Interviewer: Which residue stands out at this site?

Designer: A tryptophan in a loop of the target, a cupin type-2 domain-containing protein from Pseudomonadota. Our binder, an antibody Fv, rests its third light-chain loop against that ring.

Interviewer: The target sequence is: MQNETINLKQHLAAIKEYWQPEIINRHGFQFHLVKLLGDYGWHTHGYSDKVLFAVEGDMAVDFADGGSMTIREGEMAVVPKSVSHRPRSENGCSLVLIELSDPSEAV

The starting Fv is: VH: EVQLVESGAEVKKPGSSVKVSCKASGGSFKYSANSWVRQAPGQGLEWMGRIELIFRSIRYAQKFQGRVTITADESTSTAYMELSSLRSEDTAVYYCARGRPGWPPSILHYWGQGTTVTVSS VL: QSALTQPASVSGSLGQSVTISCTGTSSVVSGGLAVSWYQQHPGKAPNLMIYDTKRASGVSNRFSGSKSGNTASLTISGLQAEDEADYYCSSVARDDLLVFGGGTKLTVL

A model of the two together, with the target as the first chain:
């Protein structure tokens, strides 16, 4: 049933290991439910902007130009495609990463 | 758990190309980064590039840009590295390396046995 | 020259401790030095020992990682003969490119 709700906190609570995402595809979007702890490292994503939504805990994102932003619990931000960034969370963050699905899987 | 098996040793002439394969078993192929690292005789480790299928991201070290092509086939869980315009200094052992699924791609948890490529006339 | 600098060699006696340094030379290695360490015995593939300051699964507690400023350190306590190997640090630059240090040969006396 593609119209059912998804309880983010319930799904995230079931994740036992950091950096191990649960992937959910709905209506042309891909949702990565994941727990972040520590420094993920520099990363670039080429085909879709990413929405980062902190469900529980705080995180930060560093950018190659020296800029940084903090995403506090209940906040969200967008990382533009093709921008190198460095997600990190000193004390842990449960988050949803939202991006467009593979174009071949879009509905 | 995760095992990486590389294709066999190759002897090549200068100016030719080589394509090394790396078949993965165990773990999630799509969510793990695959890197290629080479080591010339008596030399250190040299990162060549990586592919991440989940993010459609391919990165090459500047030294190899234009000569290296990294691809992957999800259906066979196999990554490939092709190096063109071979020179004698490309004689090396070529390793594939993979991270754990979802882990930072910079952390190379699993390594293949290495593929020796010899470039000589 | 590598953006990560290691001494070419270090040595220590059985049962002693040694420390191998890895120094970043620019902000390209992420303003804070997050380094992985690999051990390589002759003729073998590298083996992950430390990521940042944490031991990889199955690695003896004789191996520890630390960092301060632009320098990461691998410390091996209670040296054993099998610790004789090459050791490499690695890190990722702001452009999402991985780099290895030049490697350090550890000799156990």
């Amino acid at each position: 049933m593609q119209n059912e709700t998804i309880n983010l906190k319930q799904h995230l609570a079931a994740i036992k290991e950091y950096w191990q995402p649960e992937i959910i595809n709905r209506h042309g979007f891909q949702f990565h439910l994941v727990k972040l702890l520590g420094d993920y490292g520099w990363h670039t994503h080429g085909y879709s902007d990413k929405v980062l939504f902190a469900v529980e805990g705080d995180m930060a994102v560093d950018f190659a130009d020296g800029g940084s932003m903090t995403i506090r619990e209940g906040e969200m931000a967008v990382v533009p495609k093709s921008v190198s960034h460095r997600p990190r969370s000193e004390n842990g963050c449960s988050l949803v990463l939202i991006e467009l699905s593979d174009p071949s899987e879009a509905v | 758990e995760v095992q990486l098996v590389e294709s066999g040793a190759e002897v090549k002439k200068p100016g030719s190309s080589v394509k090394v394969s790396c078949k993965a078993s165990g773990g999630s192929f799509k969510y793990s980064a695959n890197s290629w690292v080479r080591q010339a005789p008596g030399q250190g480790l040299e990162w060549m590039g990586r592919i991440e299928l989940i993010f459609r991201s391919i990165r090459y070290a500047q030294k190899f840009q234009g000569r290296v092509t990294i691809t992957a086939d999800e259906s066979t869980s196999t990554a490939y590295m092709e190096l063109s315009s071979l020179r004698s200094e490309d004689t090396a052992v070529y390793y594939c390396a993979r991270g754990r699924p979802g882990w930072p791609p910079s952390i190379l948890h699993y390594w293949g046995q290495g593929t020796t490529v010899t470039v000589s006339s | 020259q590598s953006a990560l600098t290691q001494p070419a060699s270090v040595s220590g006696s059985l049962g002693q401790s040694v420390t191998i340094s890895c120094t970043g030379t620019s902000s390209v290695v992420s303003g804070g030095l997050a380094v992985s360490w690999y051990q390589q015995h002759p003729g073998k593939a590298p083996n992950l020992m430390i990521y940042d300051t944490k031991r990889a699964s199955g690695v003896s507690n004789r191996f520890s990682g630390s960092k301060s400023g632009n320098t990461a350190s691998l410390t091996i306590s209670g040296l054993q003969a099998e610790d004789e190997a090459d050791y490499y640090c690695s890190s990722v630059a702001r452009d999402d490119l991985l780099v290895f240090g030049g490697g350090t040969k550890l000799t156990v006396l």

How should I read what follows?

Designer: All structures and effects come from computation, and none from experiment. H: and L: mark the binder's heavy and light chains, while target residues have no prefix. Numbering is sequential along each chain. The reference is the best design so far, and each candidate is built on it and compared with it.

Interviewer: In CDR-H3, H:P104 lies against W19 and Y40. What does H:P104Y do?

Designer: It is predicted to stabilize the complex and becomes the reference. The tyrosine covers Y40 and G41, and the binder shifts: H:Y31 trades I23 for Q20 and P21, gaining a hydrogen bond to the P21 backbone, while H:I54 and H:F55 leave H32. The benefit may lie in that repositioning as much as in the new ring.

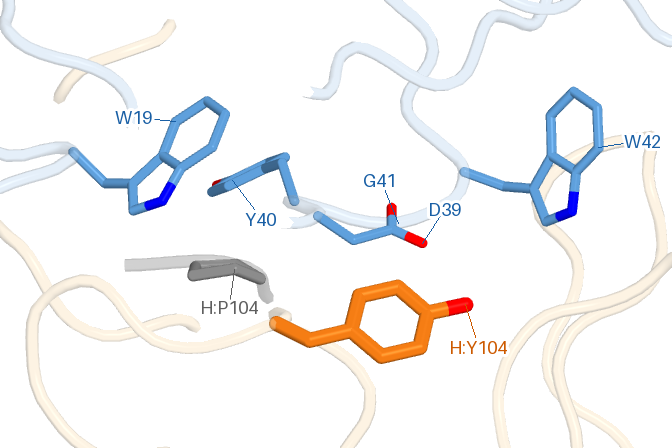
H:P104Y near W19, Y40 and G41, with the old side chain gray, the new one orange and target residues blue. These views use one predicted model apiece and draw its polar contacts as dashes; the text goes by what most predictions agree on, which may be fewer bonds.

Interviewer: L:A93 in CDR-L3 only grazes W42. How about L:A93T?

Designer: That candidate comes out behind in the prediction and is dropped. Threonine also just grazes W42, but the binder moves, taking H:Y31 from Q20 and P21 back to I23 and bringing H:F55 onto H32 and H45. The local contacts don't explain the shift.

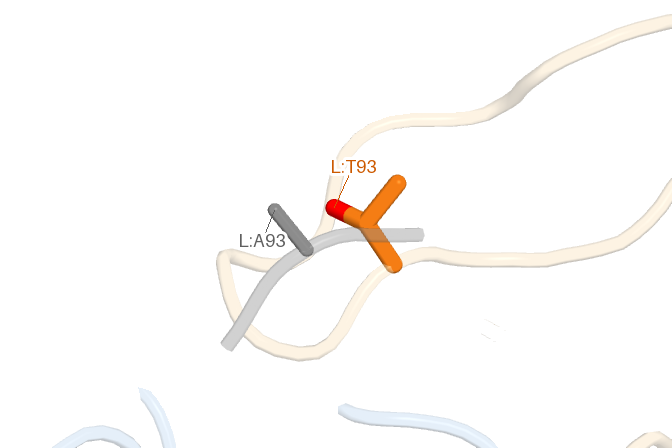
L:A93T, with no target residue close enough to be drawn.

Interviewer: H:G102 in CDR-H3 brushes Y18, W19 and Q20. What happens with H:G102M?

Designer: It is a far poorer predicted binder, so glycine stays. The antibody cannot be placed with confidence. My inference is that this stretch of CDR-H3 runs too close to the target loop to fit a long side chain.

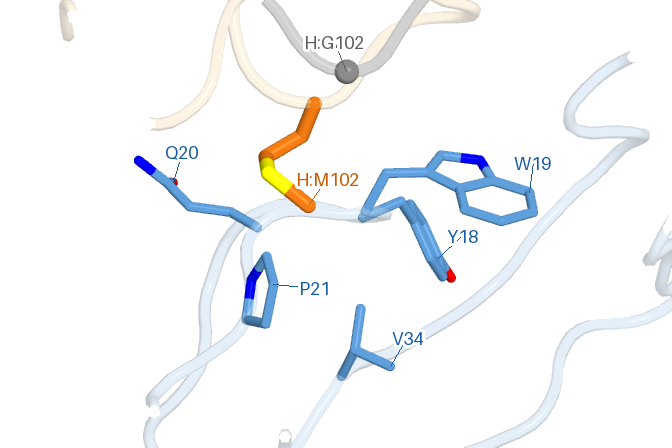
H:G102M beside Y18, W19 and Q20.

Interviewer: And L:G31S, where the CDR-L1 glycine lightly touches W42 and R86?

Designer: The swap is predicted to destabilize the complex and isn't kept. The serine's backbone hydrogen-bonds to R86 and H:F55 reaches H45, but H:R56 loses its packing against E99. That loss may outweigh the gains.

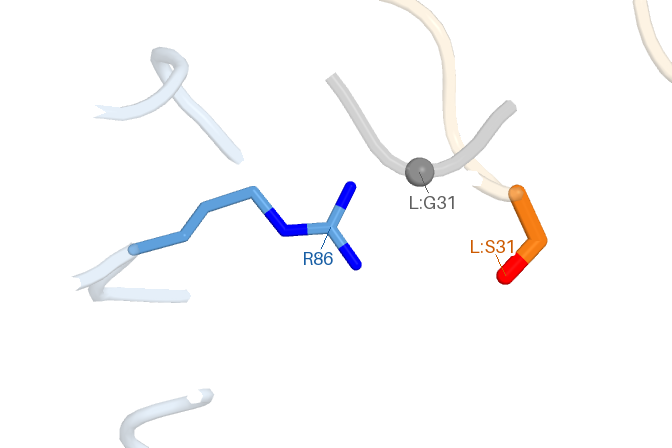
L:G31S near R86, with the old binder laid onto the new pose.

Interviewer: Take H:I51L, H:F55W and L:A93T together. In CDR-H2, H:I51 has no lasting target contact and H:F55 sits against P21, Y40 and H43, while L:A93 grazes W42.

Designer: This candidate comes out ahead in the prediction, and all three swaps enter the reference. H:W55 nestles among P21, H32, H43 and L97 and hydrogen-bonds to Y40. H:L51 stays off the target, and L:T93 hardly touches it. Tryptophan offers more surface than phenylalanine, plus a donor NH, which plausibly suits this partly polar pocket. Still, the gain belongs to the set, since the swaps arrive together.

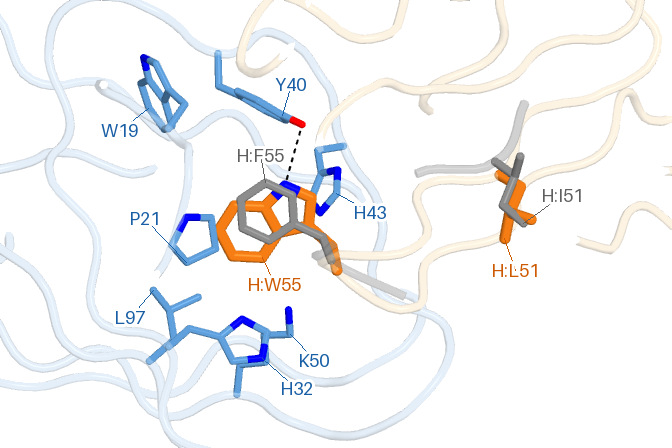
H:F55W and H:I51L, with P21, H32, Y40, H43 and L97.

Interviewer: What about H:R56Y, L:G32E and L:R94D? H:R56 in CDR-H2 lies against Y47, forms a salt bridge with E99, and hydrogen-bonds to Y47 and the L100 and S101 backbone. L:G32 in CDR-L1 is off the target. L:R94 in CDR-L3 rests on W42 and A64, with hydrogen bonds to A64 and S84.

Designer: Together they are predicted to destabilize the complex greatly, and none is kept. No reliable placement emerges. Removing two well-connected arginines while adding two acids probably costs key anchors, though the blame can't be divided.

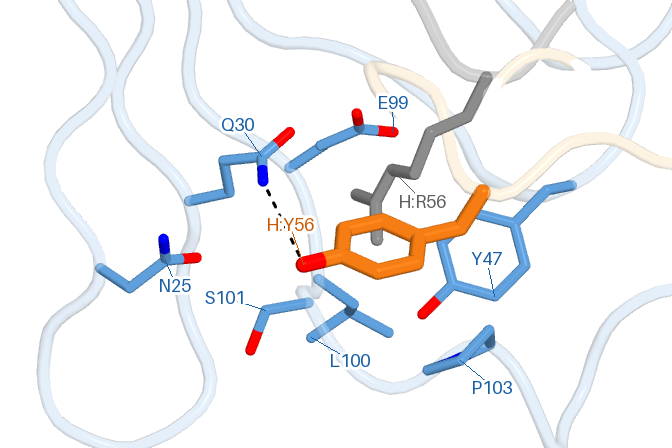
H:R56Y near Y47, E99, L100 and S101.

Interviewer: Consider H:Y31D with L:G32N and L:R94Q. H:Y31 in CDR-H1 covers Q20 and P21 and bonds to the P21 backbone, and the light-chain residues sit as before.

Designer: That set falls far behind in the prediction, leaving the reference unchanged. Again the binder's position is uncertain. Aspartate lacks tyrosine's ring and glutamine lacks arginine's reach, so either chain may lose its hold.

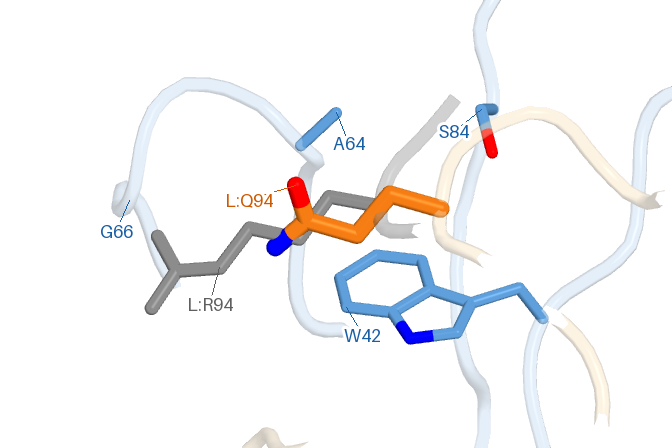
L:R94Q beside W42, A64 and S84.

Interviewer: H:Y104 now rests on D39 and Y40. What about H:Y104P, back to the starting residue?

Designer: It gives a better predicted binder, which becomes the reference. Proline keeps the contact with Y40. The preference here seems to depend on the rest of the design. Perhaps, with H:W55 in the pocket, a rigid loop is worth more than a large ring.

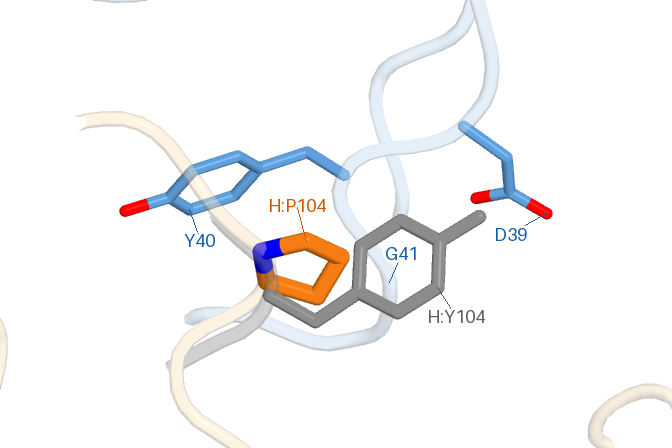
H:Y104P next to D39, Y40 and G41.

Interviewer: H:I58 in CDR-H2 just reaches Y47. How does H:I58T fare?

Designer: It comes out about level in the prediction, so isoleucine stays. Threonine makes no lasting contact, which suggests the light touch on Y47 contributes little.

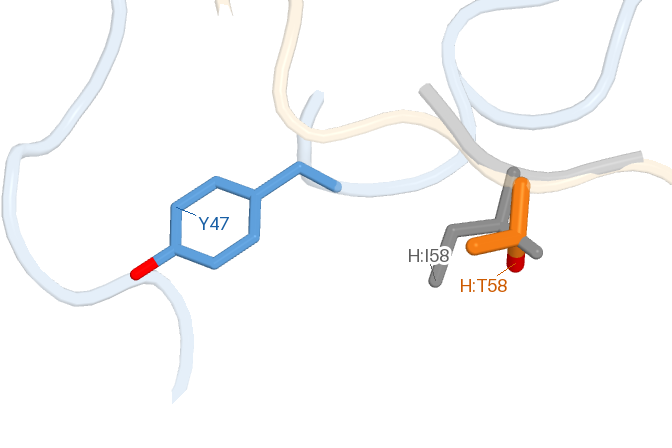
H:I58T near Y47.

Interviewer: And H:W55Y, where the tryptophan sits among P21, H32, H43 and L97 and bonds to Y40?

Designer: The result is a much poorer predicted binder, and tryptophan remains. Tyrosine lies against H45 and Y47 instead, pairing its backbone with that of Y47. The binder shifts, H:Y31 leaves Q20 and P21 for I23, and CDR-H3 leans onto W19. A single ring probably can't fill the pocket as the indole does.

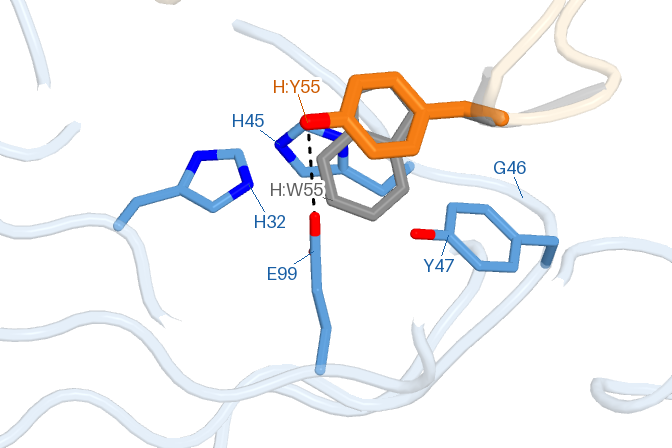
H:W55Y with H32, H45 and Y47, the old binder overlaid on the new pose.

Interviewer: Its neighbor H:I54 lies against P21 and I23. What does H:I54Y do?

Designer: It is predicted to destabilize the complex strongly and is set aside. Tyrosine contacts I23 and H32 and hydrogen-bonds to Q30 and H32, while H:K30 gains a salt bridge to E105. However, H:Y31 loses Q20 and its bond to P21, and H:E52 loses its bond to Y40. The extra bulk seems to disturb contacts worth more than those it adds.

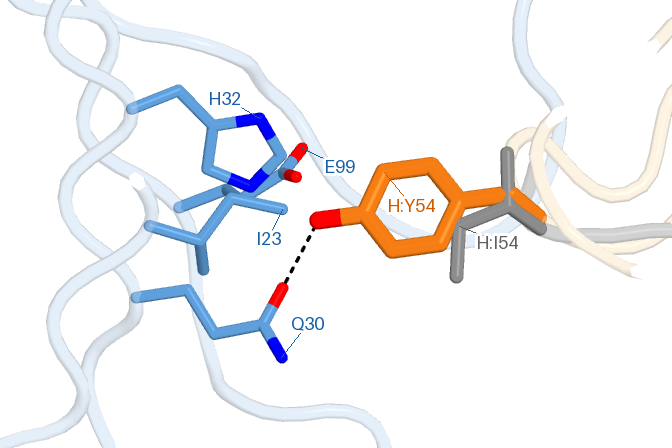
H:I54Y near I23, Q30 and H32, with the old binder laid onto the new pose.

Interviewer: H:P101 in CDR-H3 skims Q20. How about H:P101F?

Designer: The prediction puts it far behind, so proline stays. Phenylalanine settles on P21 and I23, the binder moves, and H:Y31 gives up Q20 and P21 for I23. The new ring likely competes with that tyrosine for the same patch.

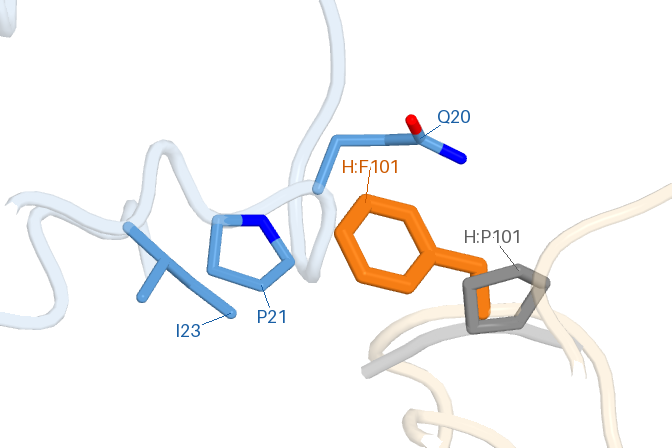
H:P101F beside Q20, P21 and I23, the old binder overlaid on the new pose.

Interviewer: H:R56 lies along Y47, pairs with E99 and bonds to the L100 and S101 backbone. What happens with H:R56M?

Designer: It makes a far poorer predicted binder, and arginine is retained. Methionine preserves only the packing against Y47, and the binder shifts, pulling H:Y31 off Q20 and P21. A long side chain is apparently not enough without the charge and hydrogen-bond donors.

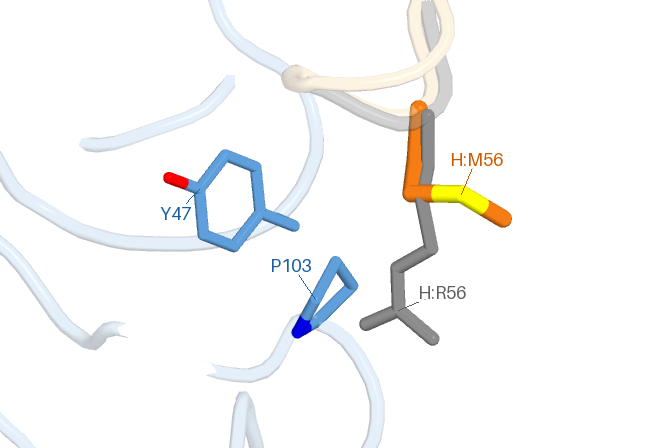
H:R56M near Y47 and P103, with the old binder laid onto the new pose.

Interviewer: H:G102 now brushes Y18, W19, Q20 and Y40. What of H:G102D?

Designer: It comes out behind in the prediction and isn't carried forward. Aspartate only grazes W19, while H:P101 settles against Q20. As with methionine, I suspect there is too little room for a side chain.

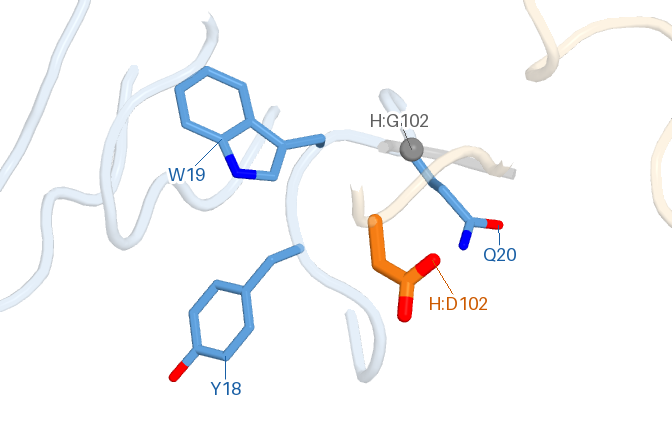
H:G102D beside Y18, W19 and Q20.

Interviewer: Next door, H:W103 lightly touches Y40. How does H:W103L compare?

Designer: Predicted binding is essentially unchanged, and the reference stands. Leucine touches Y40 just as lightly, so the large ring appears to do little here.

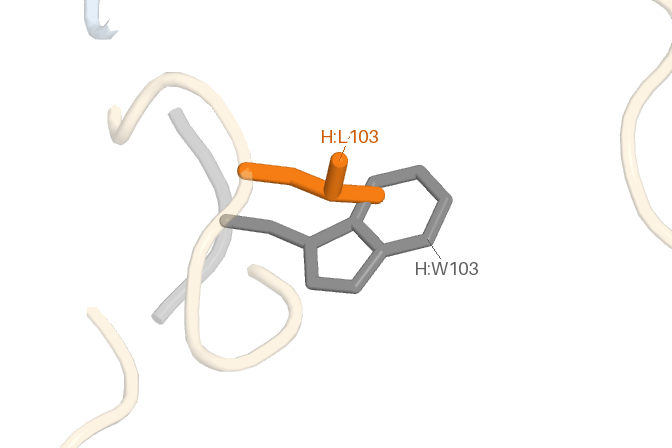
H:W103L, with no target residue near enough to be drawn.

Interviewer: What about H:Y31D alone? The tyrosine still covers Q20 and P21 and bonds to the P21 backbone.

Designer: That swap is predicted to destabilize the complex severely, so tyrosine stays. Aspartate finds no lasting contact and the binder moves. H:R100 gains a salt bridge to E17, but H:I54 leaves P21 and I23, and H:E52 loses Y40. The tyrosine probably helps hold CDR-H2 in position too.

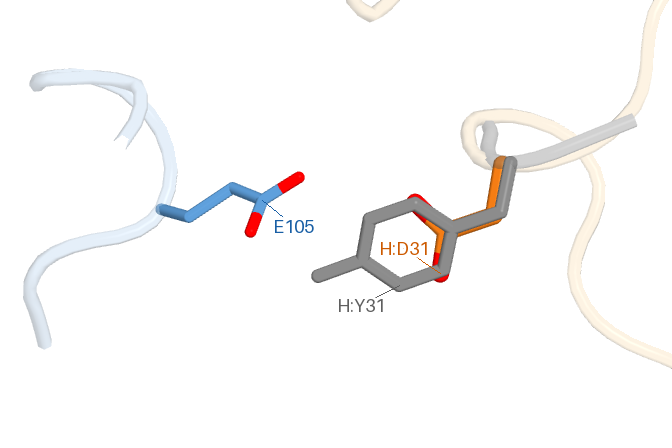
H:Y31D with E105, the old binder overlaid on the new pose.

Interviewer: Take H:S57L, L:R94V and L:D95V. H:S57 in CDR-H2 hydrogen-bonds to the T44 backbone, L:R94 engages W42, A64 and S84, and its neighbor L:D95 grazes A64 and S84.

Designer: This candidate lands far behind in the prediction and is dropped. It has no dependable placement. Nonpolar side chains can't supply the hydrogen bonds to T44 and A64, which may explain it, but no single swap can be blamed.

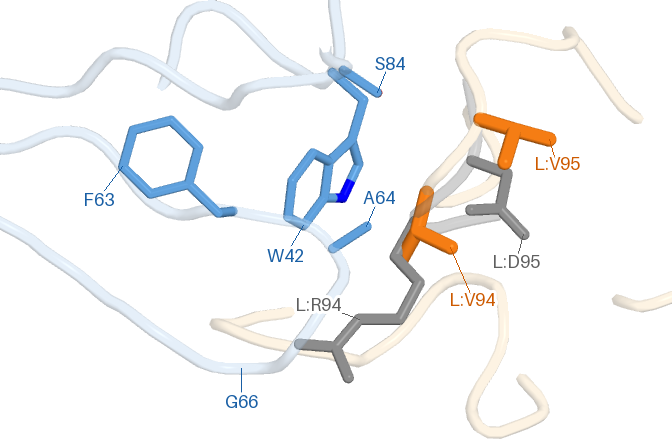
L:R94V and L:D95V near W42, A64 and S84.

Interviewer: Which design is best overall?

Designer: The one carrying H:I51L, H:F55W and L:A93T, with H:P104 restored. It is a far better predicted binder than the start, with moderate confidence in the modelled interface. Its sequence is: VH: EVQLVESGAEVKKPGSSVKVSCKASGGSFKYSANSWVRQAPGQGLEWMGRLELIWRSIRYAQKFQGRVTITADESTSTAYMELSSLRSEDTAVYYCARGRPGWPPSILHYWGQGTTVTVSS VL: QSALTQPASVSGSLGQSVTISCTGTSSVVSGGLAVSWYQQHPGKAPNLMIYDTKRASGVSNRFSGSKSGNTASLTISGLQAEDEADYYCSSVTRDDLLVFGGGTKLTVL

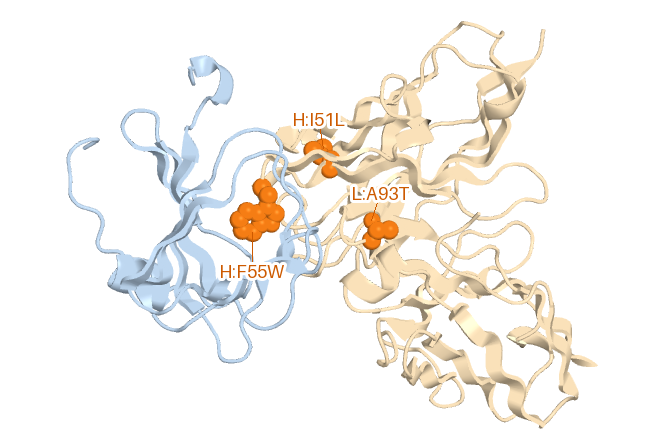
The whole final complex, with the target pale blue, the binder pale orange and the side chains that differ from the start as orange spheres.

Interviewer: So what does this target want from a binder?

Designer: The predictions favor three heavy-chain anchors: tryptophan at H:55 to fill the pocket and bond to Y40, arginine at H:56 for E99 and the nearby backbone, and tyrosine at H:31 over Q20 and P21. Around them they favor compact residues, namely H:I54, H:P101 and H:G102, with H:P104 on Y40 in the final setting. H:E52 and H:S57 add hydrogen bonds.

On the light chain, L:V92, L:R94 and L:D96 cover W42. Every candidate replacing L:R94 falls far behind in the prediction, though always alongside other swaps. H:58 tolerates threonine, and H:103 leucine. The predictions argue against stripping the anchors or crowding their neighbors with bulk, even when that adds contacts.